The surface covered by this nanobody, on a DUF370 domain-containing protein from Bacillota, was a largely hydrophobic patch of strands bordered by a helix bearing aromatic and basic side chains. All structures and outcomes described here were computed, and none was measured in an experiment.

Target sequence: MYVHLGETTVVRAENILGIFDLDNTSVSKHTRDFLGRAEKAGQVTNVSYELPRSFIVCVEQGKTRVYISQISTATLKLRAAKALQ

Starting nanobody (VHH): EVQLVESGGGLVQPGGSLRLSCAASRFTIRDFWMYWVRQAPGKGLEWVSEITPGEGEIKYPDSVKGRFTISRDNAKNTLYLQMNSLRPEDTAVYYCAALGFSSSSNVDYLTAYRGQGTLVTVSS

Predicted starting complex, target first:
Amino acid sequence: MYVHLGETTVVRAENILGIFDLDNTSVSKHTRDFLGRAEKAGQVTNVSYELPRSFIVCVEQGKTRVYISQISTATLKLRAAKALQ
Amino acid sequence: EVQLVESGGGLVQPGGSLRLSCAASRFTIRDFWMYWVRQAPGKGLEWVSEITPGEGEIKYPDSVKGRFTISRDNAKNTLYLQMNSLRPEDTAVYYCAALGFSSSSNVDYLTAYRGQGTLVTVSS
């Protein structure tokens, strides 16, 4: 089943490895460094350019991709749980 | 090759406790986002705890907060989940997972690992 991450982006729910909070006013240095490194590796998809609230890590056919979404982690976790029911 | 091996699952009565272990090889858990996810029979994956690289900041969802405790022993390269006050709805396969970067070449590459899981059954 698929989970809508915002805009036109959908991912298979079973491919989601983690859904993580992203708070721009208190994002830790470690989180910023992590996302910067993933972007340099070409592994980041920005779902939208609205204020980011979450990043979602997926593994698809052994390849890891990070999606940055404007949708909260609480909403995305609910969508992921319903998609796998 | 990288491995995550979960252990400590089993049958336990409601109100009981279990401690899960996740032994990691060929990468350093301090440098990775480490977390536990679970999958109940016929249900989706639910994230039940995480610990960040380095500083070790910890998060739990409301469904397990106060009952579950994630910890890591960096010297033993092992992640733990202490589960107390277990309920039948905690019955699931529990997976240890890791998210971090491989530096086997001159370019960082984001890598994710997940173990095979360990079954926890909470039943009378």

Numbering is sequential along each chain and follows no antibody scheme. At the start, the binder's Tyr35 and Trp47 lay against the target strand around Leu17, while Trp33 and the CDR3 loop surrounded target Phe34. Each trial was built on the best design so far, called the parent sequence, and compared with it.

Trial 1 tested Tyr35Arg + Asp108Ile, and the predicted verdict was a severely impaired binder. In CDR1, Tyr35 had rested on target Leu17 and Phe20 and hydrogen-bonded to the Leu17 backbone. In CDR3, Asp108 had formed a salt bridge with target Arg37. The variant could not be placed reliably. Putting a charge on a hydrophobic patch and removing an ion pair may each have contributed.

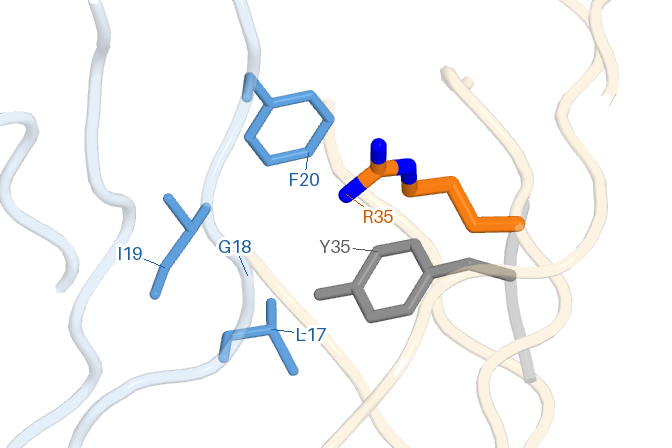
Tyr35Arg is shown with the old side chain in gray, the new one in orange, and target Leu17, Gly18, Ile19 and Phe20 in blue. Only one of the repeated predictions is pictured each time, with dashes for its possible hydrogen bonds; the text goes by what most predictions agree on, which may be fewer bonds.

When Leu110Asn was introduced in trial 2, the predicted complex was far weaker. This CDR3 leucine had packed against target Phe34 and Thr64, with its backbone hydrogen-bonded to target Gln43. No dependable pose emerged for asparagine, which is similar in size but has a polar amide that probably suited the aromatic surface poorly.

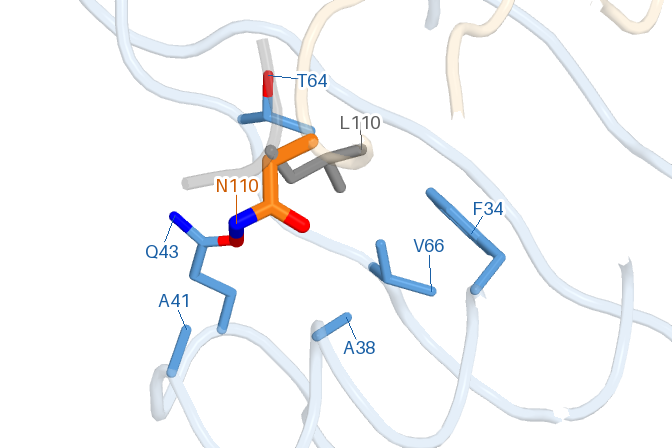
Leu110Asn is shown beside target Phe34, Gln43, Thr64 and Val66.

In trial 3, Phe101Leu within CDR3 was predicted to disfavor binding. The ring had lain along the target helix, against Phe34, Arg37 and Ala38, and the variant's placement was uncertain. Since leucine is also nonpolar, hydrophobicity alone seemed insufficient here.

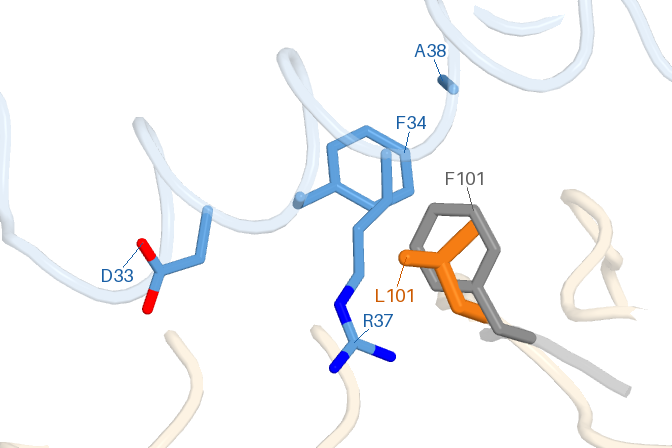
Phe101Leu is shown with target Phe34, Arg37 and Ala38.

The Trp33Tyr variant of trial 4 was computed to be a roughly equivalent binder. In CDR1, tryptophan had touched target Phe20, Thr31, Phe34 and Phe55. The smaller tyrosine kept the Phe34 contact and hydrogen-bonded to Thr31, which may have offset the lost packing. The parent sequence kept tryptophan.

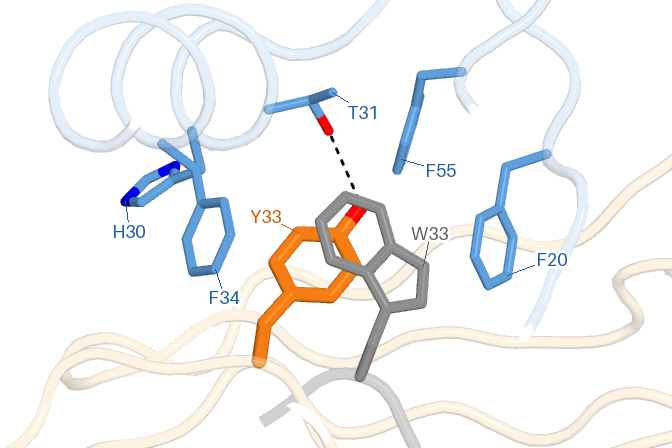
Trp33Tyr is shown among target Phe20, Thr31, Phe34 and Phe55.

With Phe101Asp in trial 5, the modelled complex was weaker. A short carboxylate replaced the ring that had covered target Phe34, Arg37 and Ala38. Aspartate can pair with arginine, but there was no trustworthy pose to show such a pair, and lost packing was the likely cost.

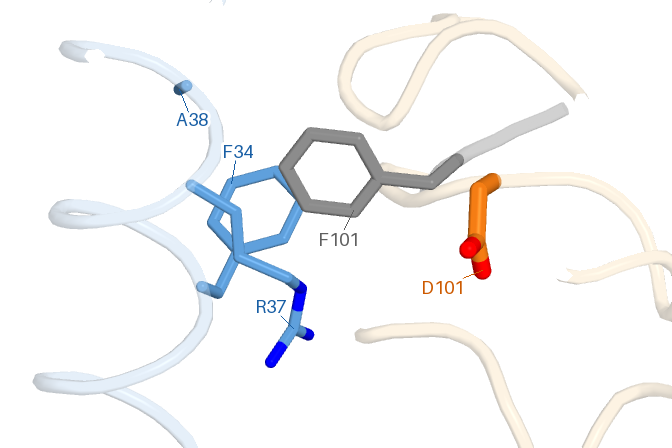
Phe101Asp is shown with target Phe34, Arg37 and Ala38.

In trial 6, Leu110Thr within CDR3 was expected to disfavor binding. The new contacts could not be assigned with confidence. Threonine is shorter and more polar than leucine, so it presumably filled the space between target Phe34 and Thr64 less well.

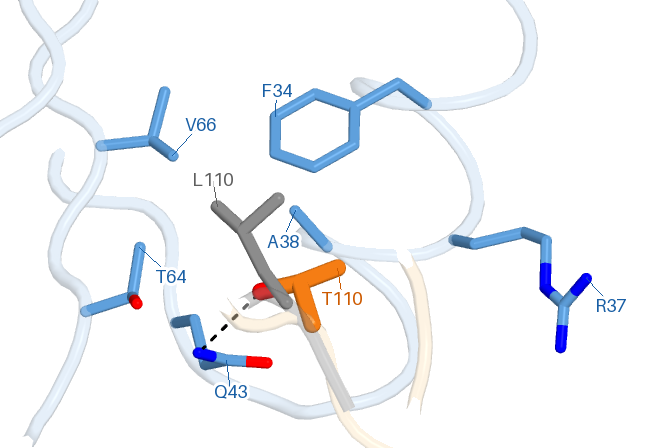
Leu110Thr is shown near target Phe34, Gln43, Thr64 and Val66.

Trial 7 tested Thr111Gln, and the predicted verdict was an essentially equivalent binder. At this CDR3 position, both polar side chains only grazed target Thr64, so the extra length of glutamine apparently added nothing. The mutation was not kept.

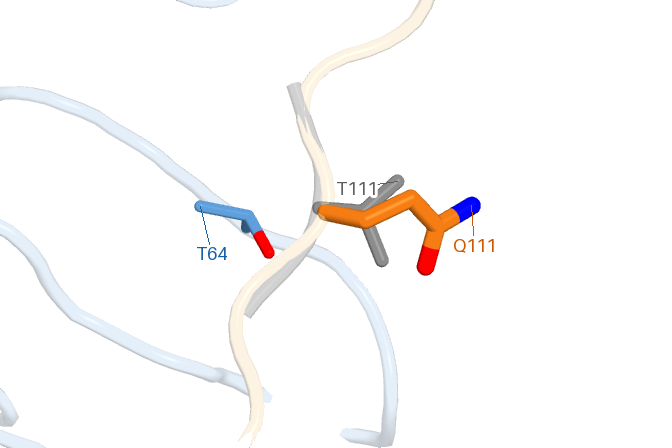
Thr111Gln is shown next to target Thr64.

When Phe101Trp + Asp108Trp was introduced in trial 8, the computed complex was weaker. The pair enlarged the ring on the target helix and removed the charge that had paired with target Arg37. Crowding or the missing salt bridge could have been responsible, but the pose was unresolved and the two effects could not be separated.

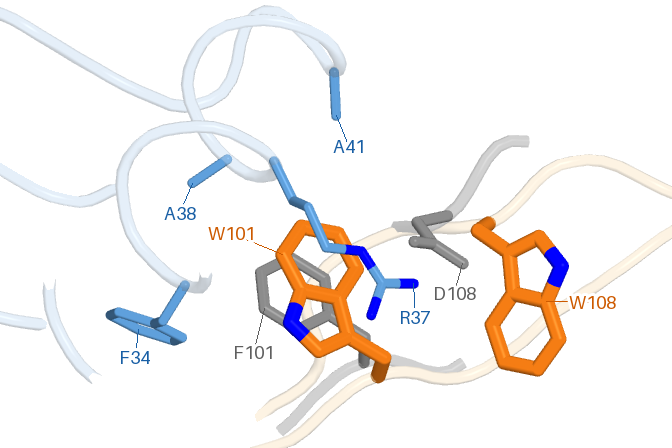
Phe101Trp + Asp108Trp is shown with target Phe34, Arg37, Ala38 and Ala41.

In trial 9, Tyr35Asn + Phe101Glu, in CDR1 and CDR3, was predicted to disfavor binding. Polar side chains replaced the rings that had covered target Leu17 and Phe20 on the strand and Phe34, Arg37 and Ala38 on the helix. No reliable arrangement was found, and either loss of packing might have mattered.

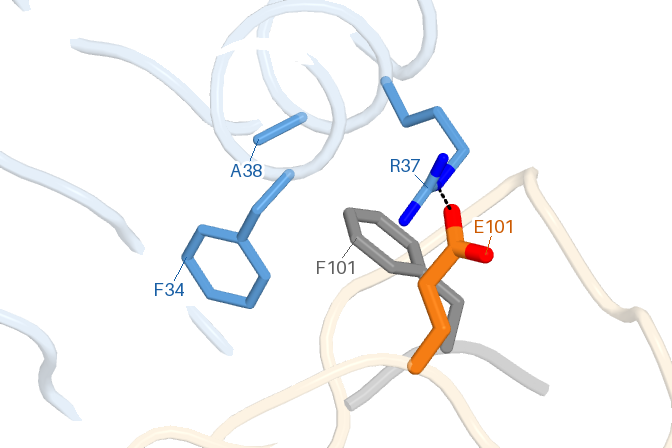
Phe101Glu is shown beside target Phe34, Arg37 and Ala38.

The Thr111Val variant of trial 10 was computed to be an improved binder and became the parent sequence. Valine keeps the branched shape of threonine, with a methyl in place of the hydroxyl, and it too only brushed target Thr64. The neighboring binder residue Leu110 gained packing against target Gln43, so the benefit may have come indirectly, from how the loop settled.

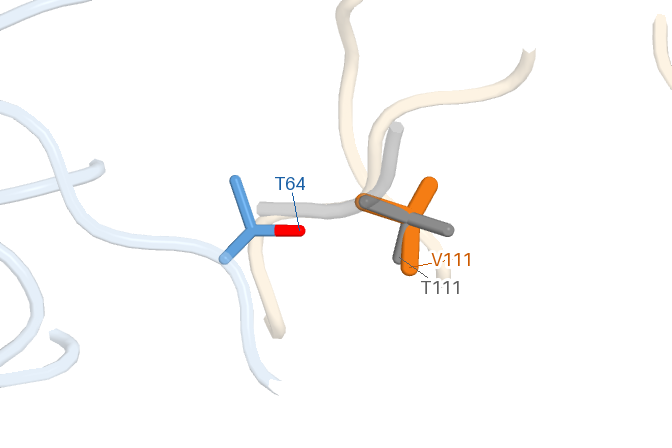
Thr111Val is shown next to target Thr64.

With Glu55Arg in trial 11, the predicted complex was about as tight as before, and glutamate stayed. Neither side chain at this CDR2 position held a lasting contact with the target, which probably explains why reversing the charge mattered so little.

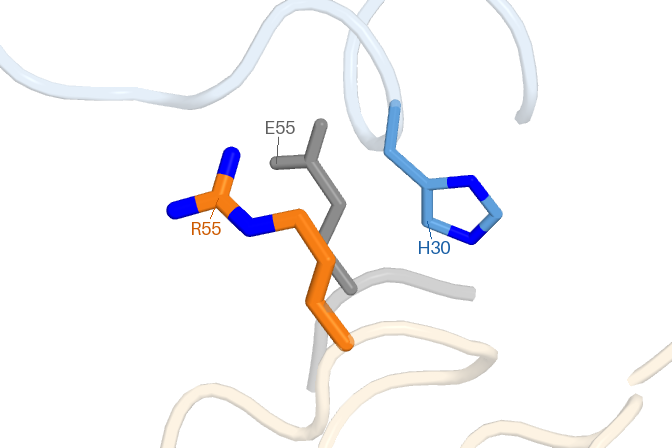
Glu55Arg is shown with target His30.

In trial 12, Asp108Tyr + Leu110Ser within CDR3 was expected to disfavor binding strongly. The binder gave up both its partner for target Arg37 and the leucine that had met target Phe34, Gln43 and Thr64, and it had no well-defined placement. Earlier results at position 110 suggested that the small, polar serine accounted for at least part of the loss.

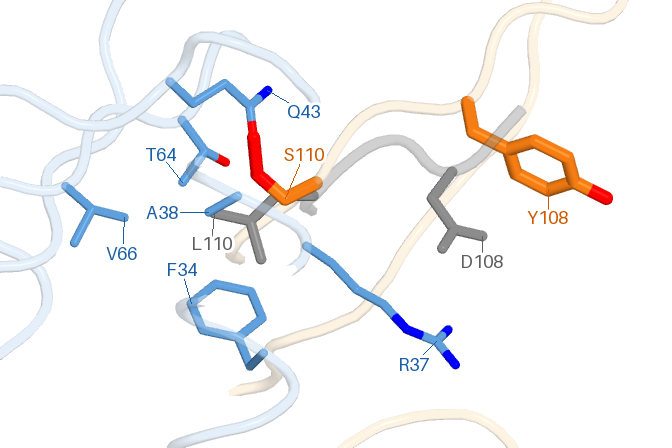
Asp108Tyr + Leu110Ser is shown with target Phe34, Arg37, Gln43 and Thr64.

Trial 13 tested Gly54Tyr + Tyr109Glu, and the predicted verdict was an improved binder. In CDR2, Gly54 had made no persistent contact, whereas the tyrosine packed against target His30. In CDR3, position 109 only skimmed target Gln43 before and after. The new aromatic contact was a plausible source of the gain, although neither mutation was tried alone. Both entered the parent sequence.

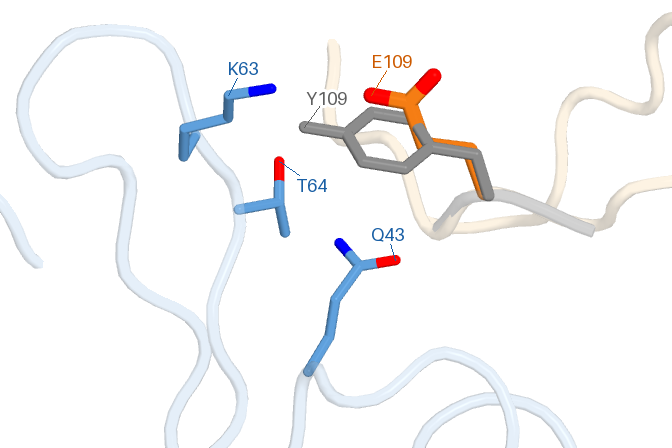
Tyr109Glu is shown near target Gln43, Lys63 and Thr64.

When Leu99Gly was introduced in trial 14, the modelled complex was far weaker. This CDR3 leucine had sat against target Phe34 and Val57, and without it the binder could not be positioned confidently. Glycine probably left a cavity over the hydrophobic patch and may also have loosened the loop.

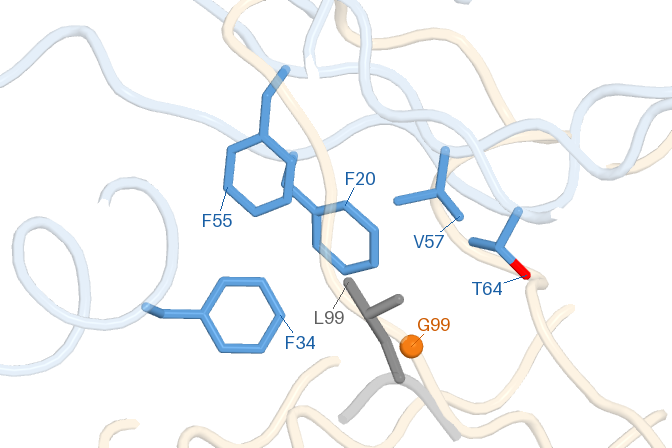
Leu99Gly is shown laid onto the earlier design's pose, with target Phe20, Phe34 and Val57.

In trial 15, Leu99His at the same site was predicted to favor binding, and it was carried forward. Histidine kept the contacts with target Phe34 and Val57 and also reached Phe20, perhaps because a flat ring suited these aromatic neighbors. Elsewhere, binder Trp33 traded target Phe55 for His30, binder Ala97 met target Leu17, and binder Gly44 formed a backbone-to-backbone hydrogen bond with target Ala81. Binder Tyr35 lost its hydrogen bond to target Leu17. The gain may therefore have reflected a wider adjustment of the interface.

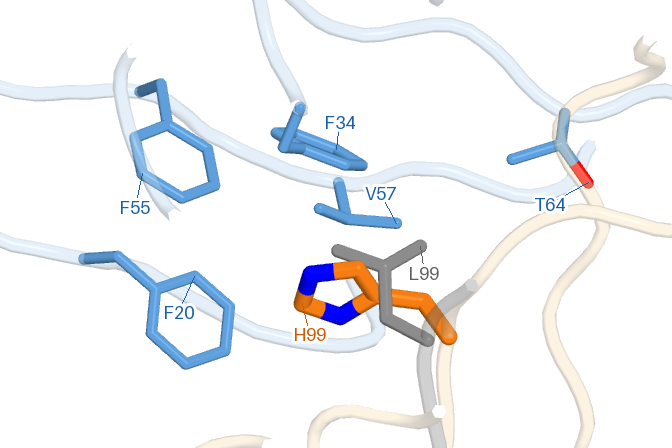
Leu99His is shown among target Phe20, Phe34, Phe55 and Val57.

The Val111Tyr variant of trial 16 was computed to be a severely impaired binder. Tyrosine, like valine, scarcely reached target Thr64, but binder Glu55 lost the packing it had by then acquired on target His30, and binder Leu110 lost contact with target Val66. The local contact did not explain so large a drop, though the bulky ring may have displaced the loop.

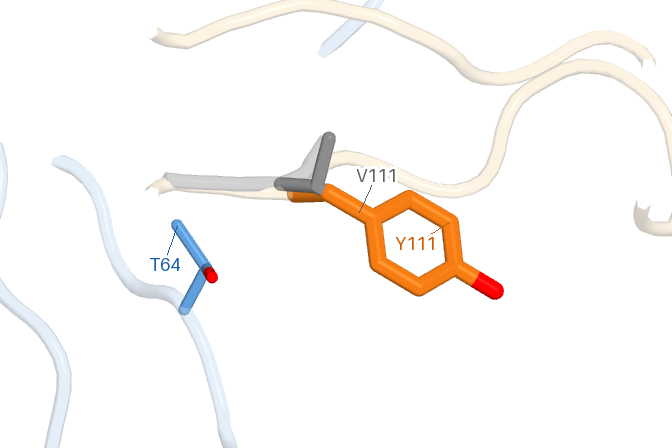
Val111Tyr is shown next to target Thr64.

When Phe101Asp was introduced into the updated parent sequence in trial 17, the predicted complex was weaker. Asp101 formed a salt bridge with target Arg37, but binder Asp108 lost its own, and the ring's packing on the helix was gone. Binder Lys59 gained a salt bridge with target Asp21 and binder Leu110 reached target Ala38, while binder Glu55 lost its packing on target His30. The new contacts apparently could not make up for the ring.

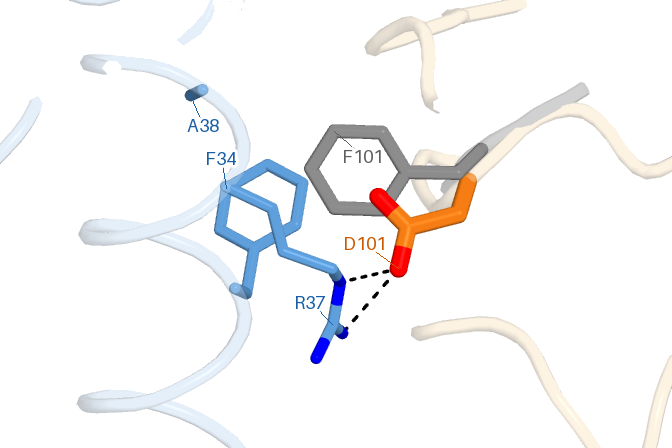
Phe101Asp is shown against target Phe34, Arg37 and Ala38.

The best design overall came from trial 15 and carried Gly54Tyr + Leu99His + Tyr109Glu + Thr111Val. It was predicted to be a far better binder than the starting nanobody, with moderate confidence in its modelled interface.

Final sequence: EVQLVESGGGLVQPGGSLRLSCAASRFTIRDFWMYWVRQAPGKGLEWVSEITPYEGEIKYPDSVKGRFTISRDNAKNTLYLQMNSLRPEDTAVYYCAAHGFSSSSNVDELVAYRGQGTLVTVSS

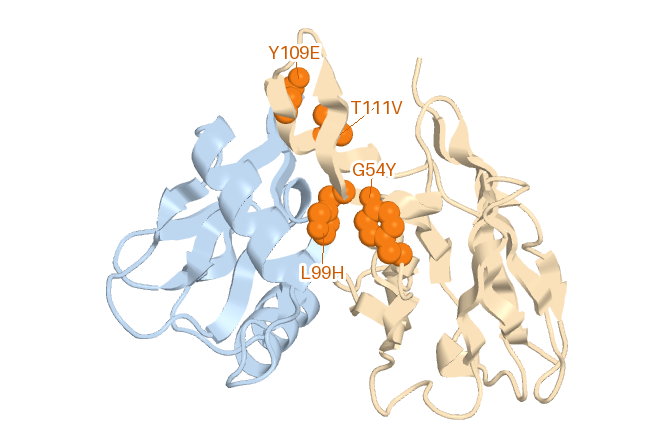
The whole final complex is shown with the target in pale blue, the binder in pale orange, and the side chains that differ from the start as orange spheres.

Taken together, the predictions favored a binder that enclosed target Phe34 with well-fitted side chains: phenylalanine at 101, leucine at 110, histidine ahead of leucine at 99, and either tryptophan or tyrosine at 33. Binder Tyr35 and Trp47 covered the target strand around Leu17, and binder Asp108 paired with target Arg37, although Trp47 was never varied and the other two changed only alongside other mutations. At the rim, the predictions favored a compact valine at 111, and a tyrosine at 54 reaching target His30 in combination with glutamate at 109. They argued against glycine at 99, small polar residues at 110, a bulky tyrosine at 111, and exchanging the ring at 101 for leucine or an acidic side chain.